The target is the anti-sigma factor antagonist from an Anaerolineaceae bacterium.

Target sequence: MEIRTEIMKRTVLVTVSGEVNSATAPELDQLLREQIAAGHKNLVVNLQDVSFMSSAGLQALIGAQMKVRRMVPPGNVVLSEVPPRLKETFELVGFHHVFTLYDSNLEAVGSF

Starting binder sequence: SYMEEDERLAKKLYKGLEEGMDKHEKVKKSGSKKEVKKVKKEIQAEMKKLLKEFFDQFDKVLEEDAEELKEENN

Here is the predicted structure of the unmutated complex.
């Protein structure tokens, strides 16, 4: 699993690739916590190259959403380029009710 | 307190998430297509309930904060 970050004015683009499993999800969780602790509350998480996401990975995304929504003024976490297999997991657990999904990074960043 | 309720609802949500994904994986390996579809619907219903409970708590906190701000005059 690899994570890249890119800061754009008021938005951080977090690009995740590979497997987000129980061994690697803590790294994703820590990175998101670090961005939020630095004051970033407008997060785009790109999942285009994510092959698998465990419940621990899904919890990391929920945790980030909780933290930014409590900030003043509230922030938001949105997802971009979610692959079809992962969209099926999201539909199973109801993540489309929690996160807005965008087809591109441009659209996701533009939502802020 | 709001912090204790948030933690309780988060633990409940995360437990439901883990259990739902485990059930789905197991039934996909050994169940018929009908069983998989039935279990998927059950998981979706439970997760929708857990998500609603969890995020409704946020709405309560935000509303209370907004009402406190309205009392700044007089």
């Amino acid at each position: 699993m690899e994570i890249r970050t890119e800061i754009m004015k008021r938005t951080v683009l977090v690009t995740v690739s590979g497997e987000v499993n129980s061994a690697t999800a803590p790294e994703l969780d820590q990175l998101l916590r670090e961005q939020i602790a630095a004051g970033h509350k407008n997060l785009v998480v790109n999942l285009q190259d994510v092959s698998f996401m465990s419940s621990a990975g899904l919890q990391a995304l929920i945790g980030a959403q909780m933290k930014v929504r409590r900030m003043v003024p509230p922030g938001n976490v949105v997802l971009s380029e979610v692959p079809p297999r992962l969209k099926e997991t999201f539909e199973l657990v109801g993540f489309h009710h929690v996160f807005t999904l965008y087809d591109s990074n441009l659209e996701a960043v533009g939502s802020f | 307190s709001y912090m204790e309720e948030d933690e309780r609802l988060a633990k409940k949500l995360y437990k439901g998430l883990e259990e739902g994904m485990d059930k789905h994986e197991k039934v996909k390996k050994s169940g018929s297509k009908k069983e998989v579809k039935k279990v998927k619907k059950e998981i979706q219903a439970e997760m929708k309930k857990l998500l609603k409970e969890f995020f409704d708590q946020f709405d309560k906190v935000l509303e209370e904060d907004a009402e406190e701000l309205k009392e700044e005059n007089n």

Every structure here is a computed model, so read each effect on binding as a prediction rather than a measurement.

The starting binder is the baseline until another design betters it. Assume Leu13→Lys is introduced in its first helix, where the leucine rests against the target's Ile62. Is binding predicted to drop? Yes, sharply, and no reliable bound structure emerges. Lysine probably brings a charge into a hydrophobic spot that cannot compensate for the water it must shed.

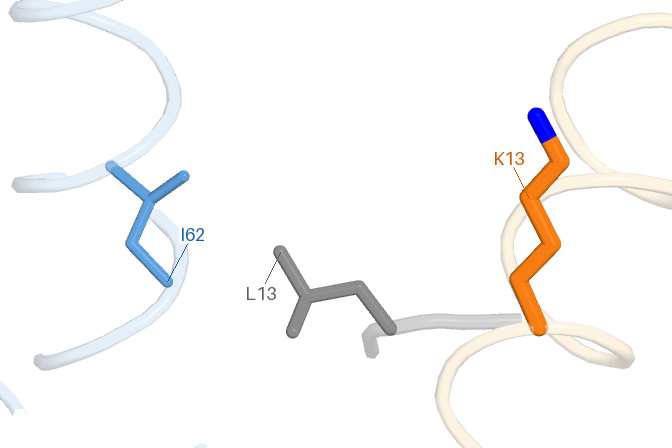
Leu13→Lys laid onto the baseline's pose near the target's Ile62, with the old side chain in gray, the new one in orange and the target in blue. Throughout, dashed lines are the polar contacts of just the one model drawn; some don't hold up in repeat predictions, and the text doesn't count them.

The binder's Met21, also in the first helix, lies against the target's Ser54, Ser55 and Leu58. Is Met21→Thr predicted to be favourable or unfavourable for binding? Unfavourable. Threonine only grazes the target's Ser55, Leu58 and Val93, and seems too short to fill the space that methionine reaches.

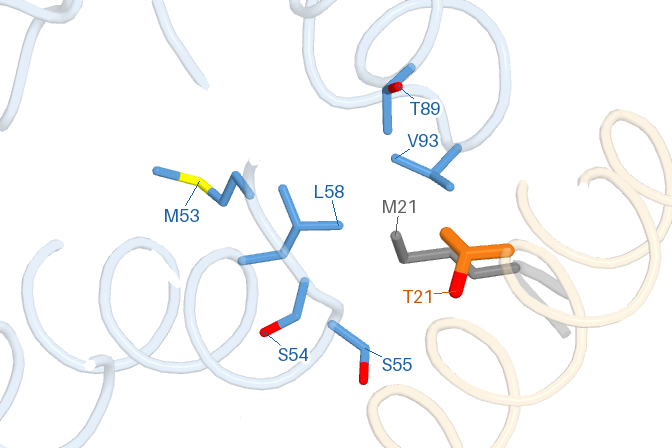
Met21→Thr with the target's Ser54, Ser55, Leu58 and Val93.

Glu18→Gln changes a first-helix residue that just brushes the target's Ser55. Which word fits the predicted binding, stronger or weaker? Neither; it is about equal, and the baseline stands. Glutamine sits more closely against that serine, while the binder's Leu13 loses its packing on the target's Ile62. The negative charge appears dispensable.

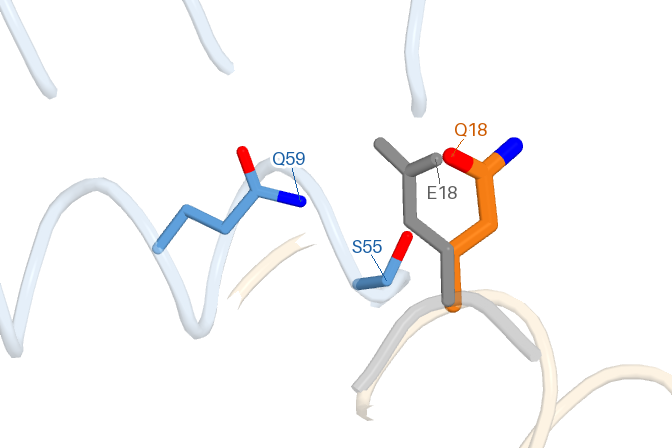
Glu18→Gln with the target's Ser55 and Gln59.

In the binder's second helix, Phe58 leans on the target's Met66 and Arg70. Does Phe58→Met leave predicted binding intact? Yes, essentially untouched, so it is not adopted. Methionine keeps both partners and adds the target's Arg69, which the binder's Phe55 now meets too. A flexible hydrophobic chain apparently serves as well as a ring here.

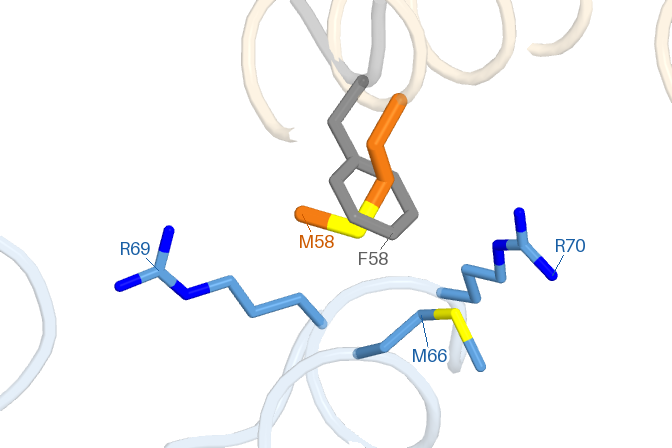
Phe58→Met with the target's Met66, Arg69 and Arg70.

Suppose Tyr14→Gln and Phe55→Glu are made together. The tyrosine covers the target's Gln59 and Ile62, and the second-helix phenylalanine touches the target's Val98. Is binding expected to fall? Yes, it is predicted to fall. Gln14 retains only Gln59 and Glu55 merely skims the target's His97, although the binder's Phe54 picks up Ile62. Lost hydrophobic contact is a likely cause, but this design cannot divide the blame.

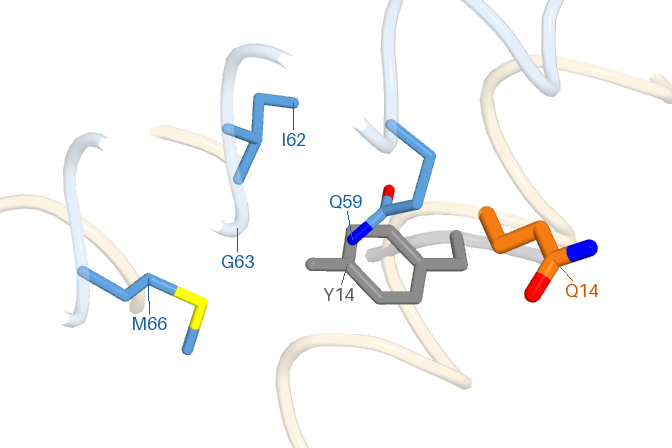
Tyr14→Gln with the target's Gln59, Ile62, Gly63 and Met66.

Met47, in the binder's second helix, presses on the target's Val93. Would Met47→Lys be favourable or unfavourable? Strongly unfavourable for predicted binding, and the binder can no longer be placed with confidence. The two side chains are similar in length, which points to the charge as a poor match for this nonpolar patch.

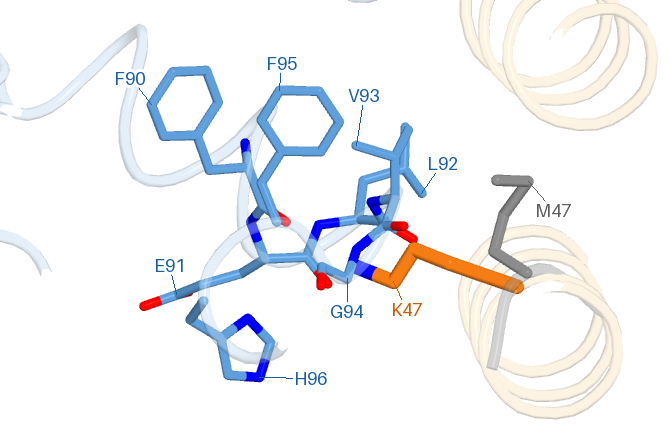
Met47→Lys laid onto the baseline's pose beside the target's Leu92, Val93, Gly94 and Phe95.

The binder's Gln44, on the same helix, hydrogen-bonds to the backbone of the target's Glu91 and packs against its Leu92. With Gln44→Val, is modelled binding stronger or weaker? Much weaker. Valine still touches Leu92, but its side chain cannot form a hydrogen bond, suggesting that the polar link is an important anchor.

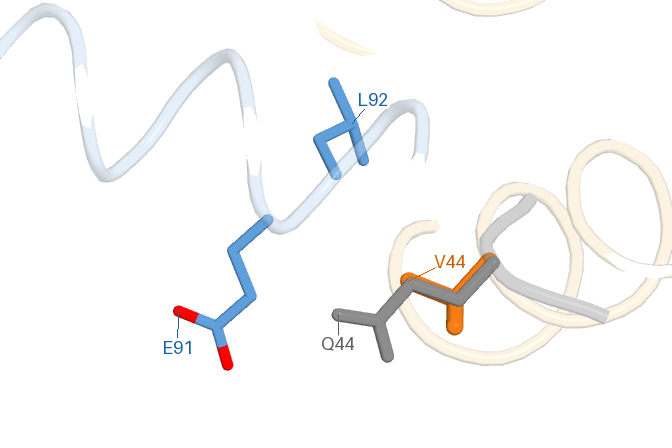
Gln44→Val with the target's Glu91 and Leu92.

His24 reaches the target's Leu92 from the binder's first helix. Does predicted binding survive His24→Leu intact? No, it is impaired. The new leucine hardly meets Leu92, the binder's Met21 trades the target's Ser54 for Thr89, and the binder's Gln44 loses its hydrogen bond. Histidine's shape may help hold its neighbours in position, something hydrophobicity alone does not supply.

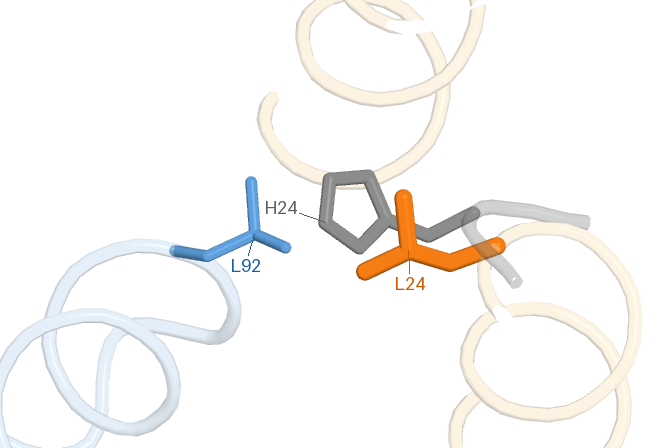
His24→Leu with the target's Leu92.

Assume Met21→Trp is combined with Leu51→Asn. The methionine contacts the target's Ser54, Ser55 and Leu58, while the second-helix leucine sits on its Gly94 and Val98. Is binding predicted to drop? Yes, steeply, leaving no trustworthy model of the complex. Tryptophan may crowd its site and asparagine may be too polar for its own; either or both could be responsible.

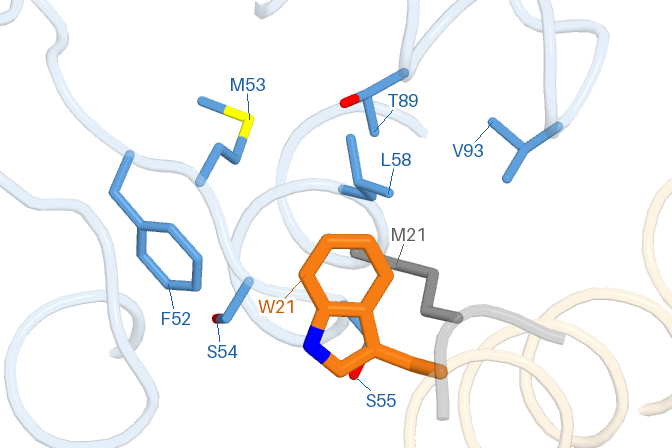
Met21→Trp with the target's Ser54, Ser55, Leu58, Thr89 and Val93.

Tyr14→Arg and Glu18→Asp replace the binder's contact with the target's Gln59 and Ile62 and its light touch on Ser55. Is the pair predicted to be favourable or unfavourable? Neither; it looks neutral, and the baseline is kept. Arg14 packs against the target's Ala56 and Gln59, and Asp18 hydrogen-bonds to its Ser55. The binder's Ala10 backbone gains a hydrogen bond to the target's Gln59 and its Phe55 reaches the target's Gln65, while its Met21 leaves the target's Ser54. The gains may simply offset the losses.

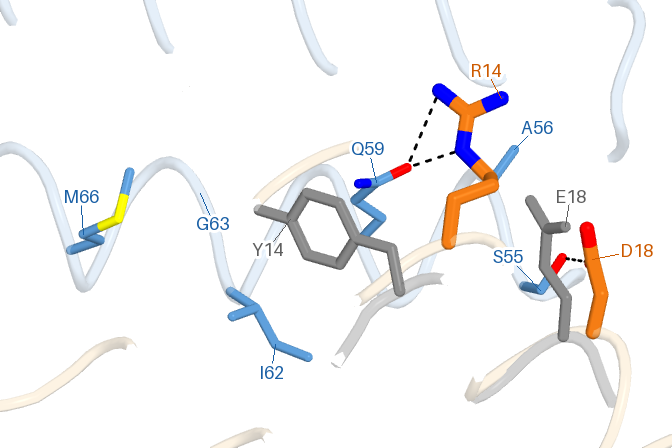
Tyr14→Arg and Glu18→Asp with the target's Ser55, Ala56, Gln59 and Ile62.

Gln44→Phe puts a ring in place of the binder side chain that bonds to the target's Glu91 backbone and touches Leu92. Is the expected binding stronger or weaker? Far weaker, with no dependable bound arrangement. Like valine, phenylalanine cannot supply the hydrogen bond, and its bulk may add to the cost.

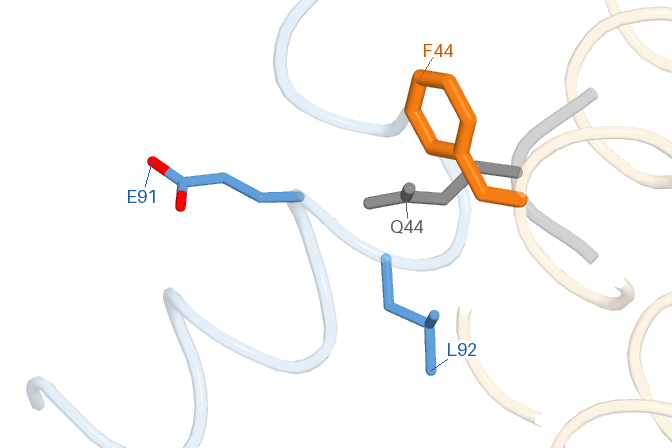
Gln44→Phe with the target's Glu91 and Leu92.

Ile43→Val and Glu67→Val both lie in the binder's second helix. The isoleucine rests on the target's Leu92, and the glutamate has no lasting contact with the target. Does the pair leave predicted binding intact? Yes, and improves it, so this design becomes the baseline. Val43 keeps Leu92, Val67 stays clear of the target, and the binder's Met21 gains the target's Val93. A smaller residue at 43 might let the helices settle closer, but the contacts explain little, and neither substitution can be credited alone.

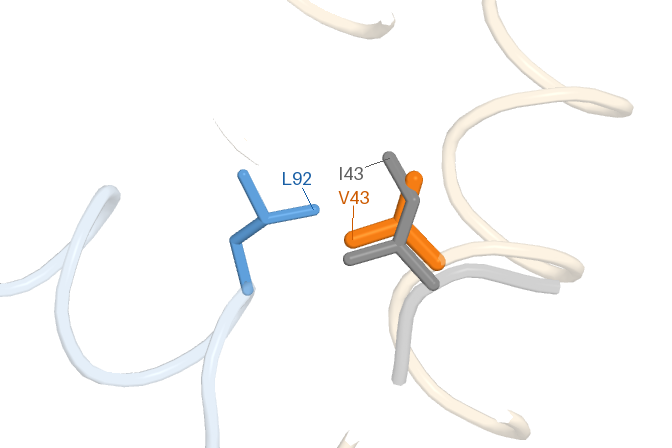
Ile43→Val with the target's Leu92.

Suppose Glu18→Ala removes most of the binder side chain that brushes the target's Ser55. Is binding predicted to drop? No, it is predicted to stay level, and the baseline holds. Alanine lightly touches the target's Ser55 and Gln59. Elsewhere, the binder's Lys40 gains the target's Leu92 and its Leu62 loses the target's Arg70. With glutamine and aspartate also accommodated, position 18 seems to contribute little.

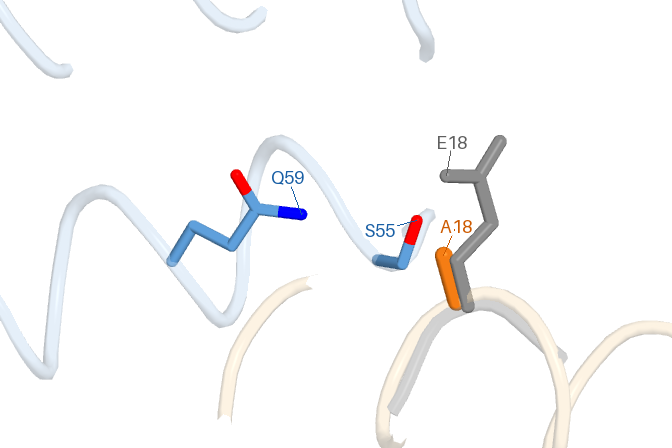
Glu18→Ala with the target's Ser55 and Gln59.

Leu17, in the binder's first helix, nestles among the target's Ser55, Leu58 and Val93. Is Leu17→Tyr favourable or unfavourable for predicted binding? Very unfavourable. Tyrosine keeps those partners, adds the target's Thr89 and hydrogen-bonds to its Met53 backbone. However, the binder shifts, and its Met21 comes away from the target's Ser55, Leu58 and Val93. Despite some fresh contacts elsewhere, the larger ring probably costs more in overall fit than it earns.

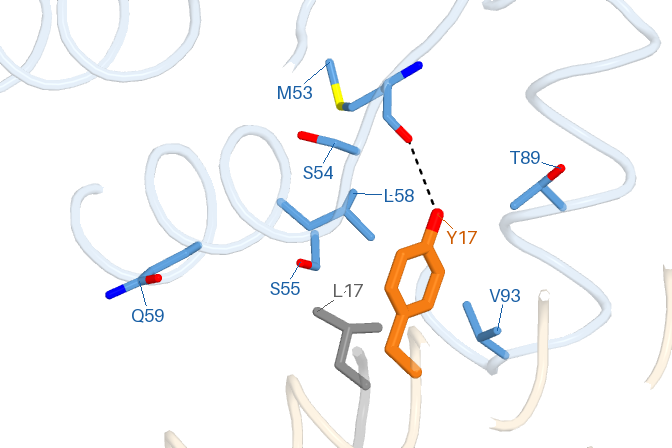
Leu17→Tyr with the target's Met53, Ser55, Leu58, Thr89 and Val93.

The binder's first-helix Asp6 forms a salt bridge with the target's Arg70, and its Phe58 now lies against the target's Met66, Arg69 and Arg70. With Asp6→Gln and Phe58→Tyr together, is computed binding stronger or weaker? Much weaker. Gln6 makes no steady contact. Tyr58 hydrogen-bonds to the Met66 backbone but gives up Arg69, and the binder's Met21 loses the target's Val93. The missing salt bridge is a plausible cause, though the added hydroxyl may also hurt.

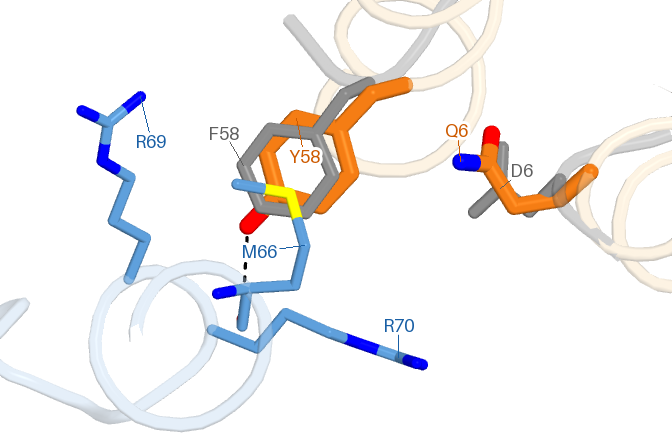
Phe58→Tyr and Asp6→Gln with the target's Met66, Arg69 and Arg70.

Val43→Ser and Leu51→Asp alter the binder's contacts with the target's Leu92 and with its Gly94 and Val98, respectively. Do they leave predicted binding intact? No, they impair it severely, and no convincing complex is found. Both put polar groups against hydrophobic surface, and burying aspartate's charge is likely to be especially costly, though their effects are not separated.

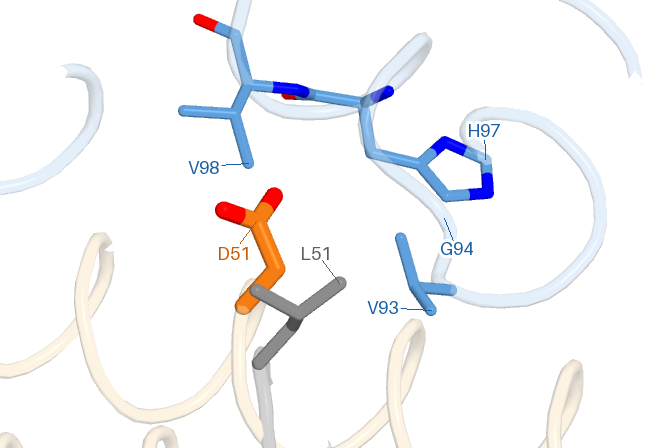
Leu51→Asp laid onto the baseline's pose near the target's Val93, Gly94, His97 and Val98.

Assume Val43→Met lengthens the binder side chain resting on the target's Leu92. Is binding expected to drop? Yes, the predicted loss is large. Methionine touches both Leu92 and the target's Val93, and the binder's Lys40 also gains Leu92, so the contacts do not account for the loss. The site may prefer a compact, branched residue such as valine or isoleucine.

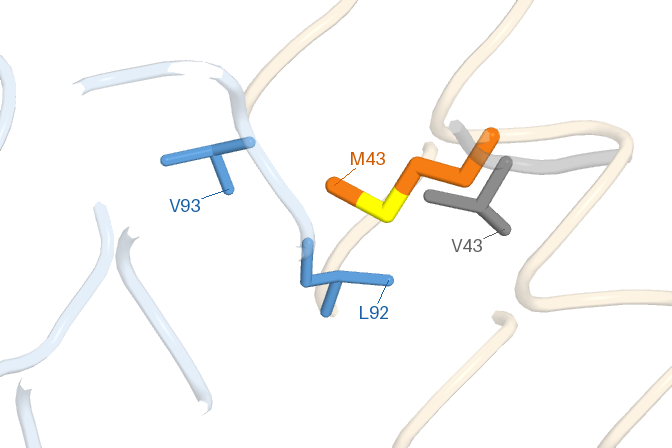
Val43→Met with the target's Leu92 and Val93.

In the current baseline, the binder's Leu13 only grazes the target's Ile62. Is Leu13→Val predicted to be favourable or unfavourable? Neither; it appears neutral and is not carried forward. Valine has no steady target contact, while the binder's Tyr2 gains the target's Arg70 and its Leu17 loses the target's Ser55. Since this contact can be spared, lysine's earlier penalty more likely came from its charge or length.

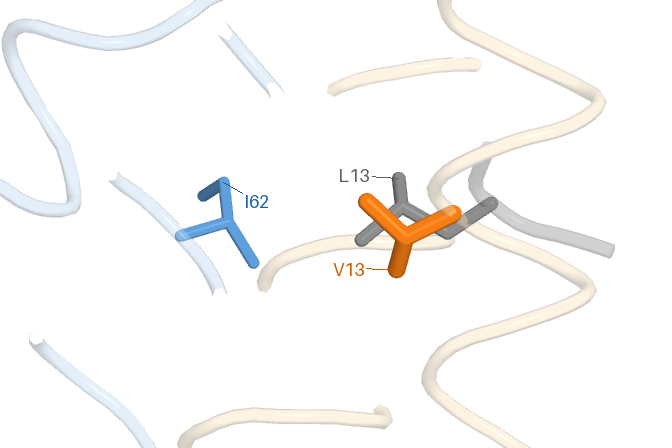
Leu13→Val with the target's Ile62.

Phe58→Val shrinks the binder residue that lies against the target's Met66, Arg69 and Arg70. Is predicted binding stronger or weaker? Stronger, making this design the baseline. Valine packs on Met66 and Arg69, with a backbone hydrogen bond to Arg70. The binder's Lys40 gains a salt bridge with the target's Glu91, its Lys48 meets the target's His97 and its Phe54 meets the target's Ile62, although its Leu62 leaves Arg70. Methionine made little difference here, so valine's compactness may be what lets the second helix seat better.

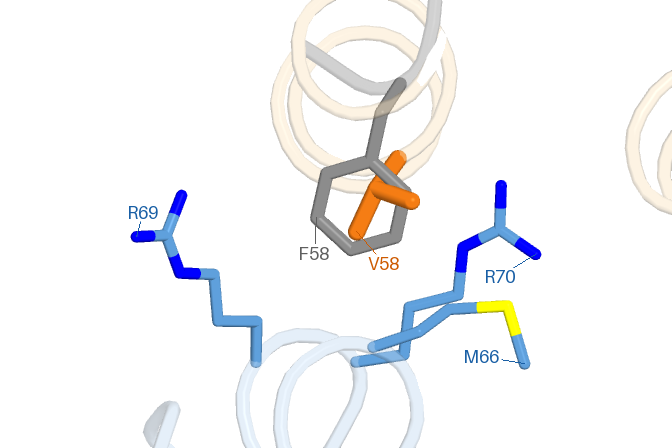
Phe58→Val with the target's Met66, Arg69 and Arg70.

This last design is the best overall. It carries Ile43→Val, Phe58→Val and Glu67→Val, has a confidently modelled interface, and is predicted to bind far better than the starting binder.

Final binder sequence: SYMEEDERLAKKLYKGLEEGMDKHEKVKKSGSKKEVKKVKKEVQAEMKKLLKEFFDQVDKVLEEDAVELKEENN

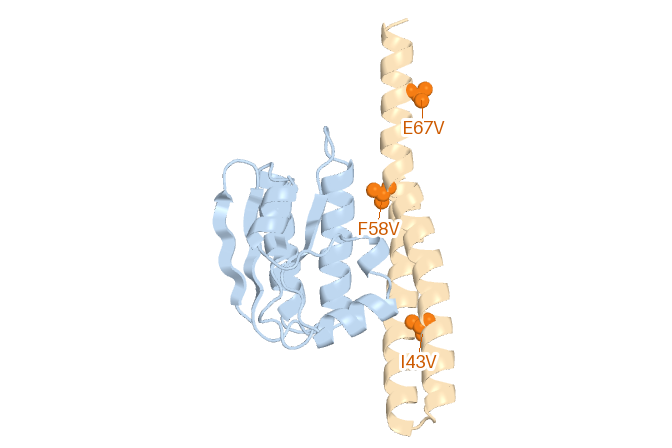
The whole final complex, with the target in pale blue, the binder in pale orange and the side chains that differ from the start as orange spheres.

For this target, the predictions favor two helices presenting closely fitted hydrophobic side chains. The binder's Leu17 and Met21 cover the target's Ser55, Leu58 and Val93, and its Met47 also meets Val93. Around the target's Leu92, they favor histidine at binder position 24, a small branched residue at 43, and glutamine at 44 to bond with the target's Glu91 backbone. Compact valine is preferred at binder position 58, against the target's Met66 and Arg69. The binder's Leu51 and Phe55 on the target's Val98, and its Asp6 paired with the target's Arg70, also look worth keeping, although they were changed only alongside other residues.

Binder position 18 appears permissive, 13 accepts a smaller nonpolar residue, and 14 tolerates arginine, at least together with Asp18. The predictions argue against lysine at binder positions 13 and 47, an oversized side chain at 17 or 43, a short one at 21, and any loss of the hydrogen bond from 44. Extra contacts or extra hydrophobicity alone are no assurance of better predicted binding.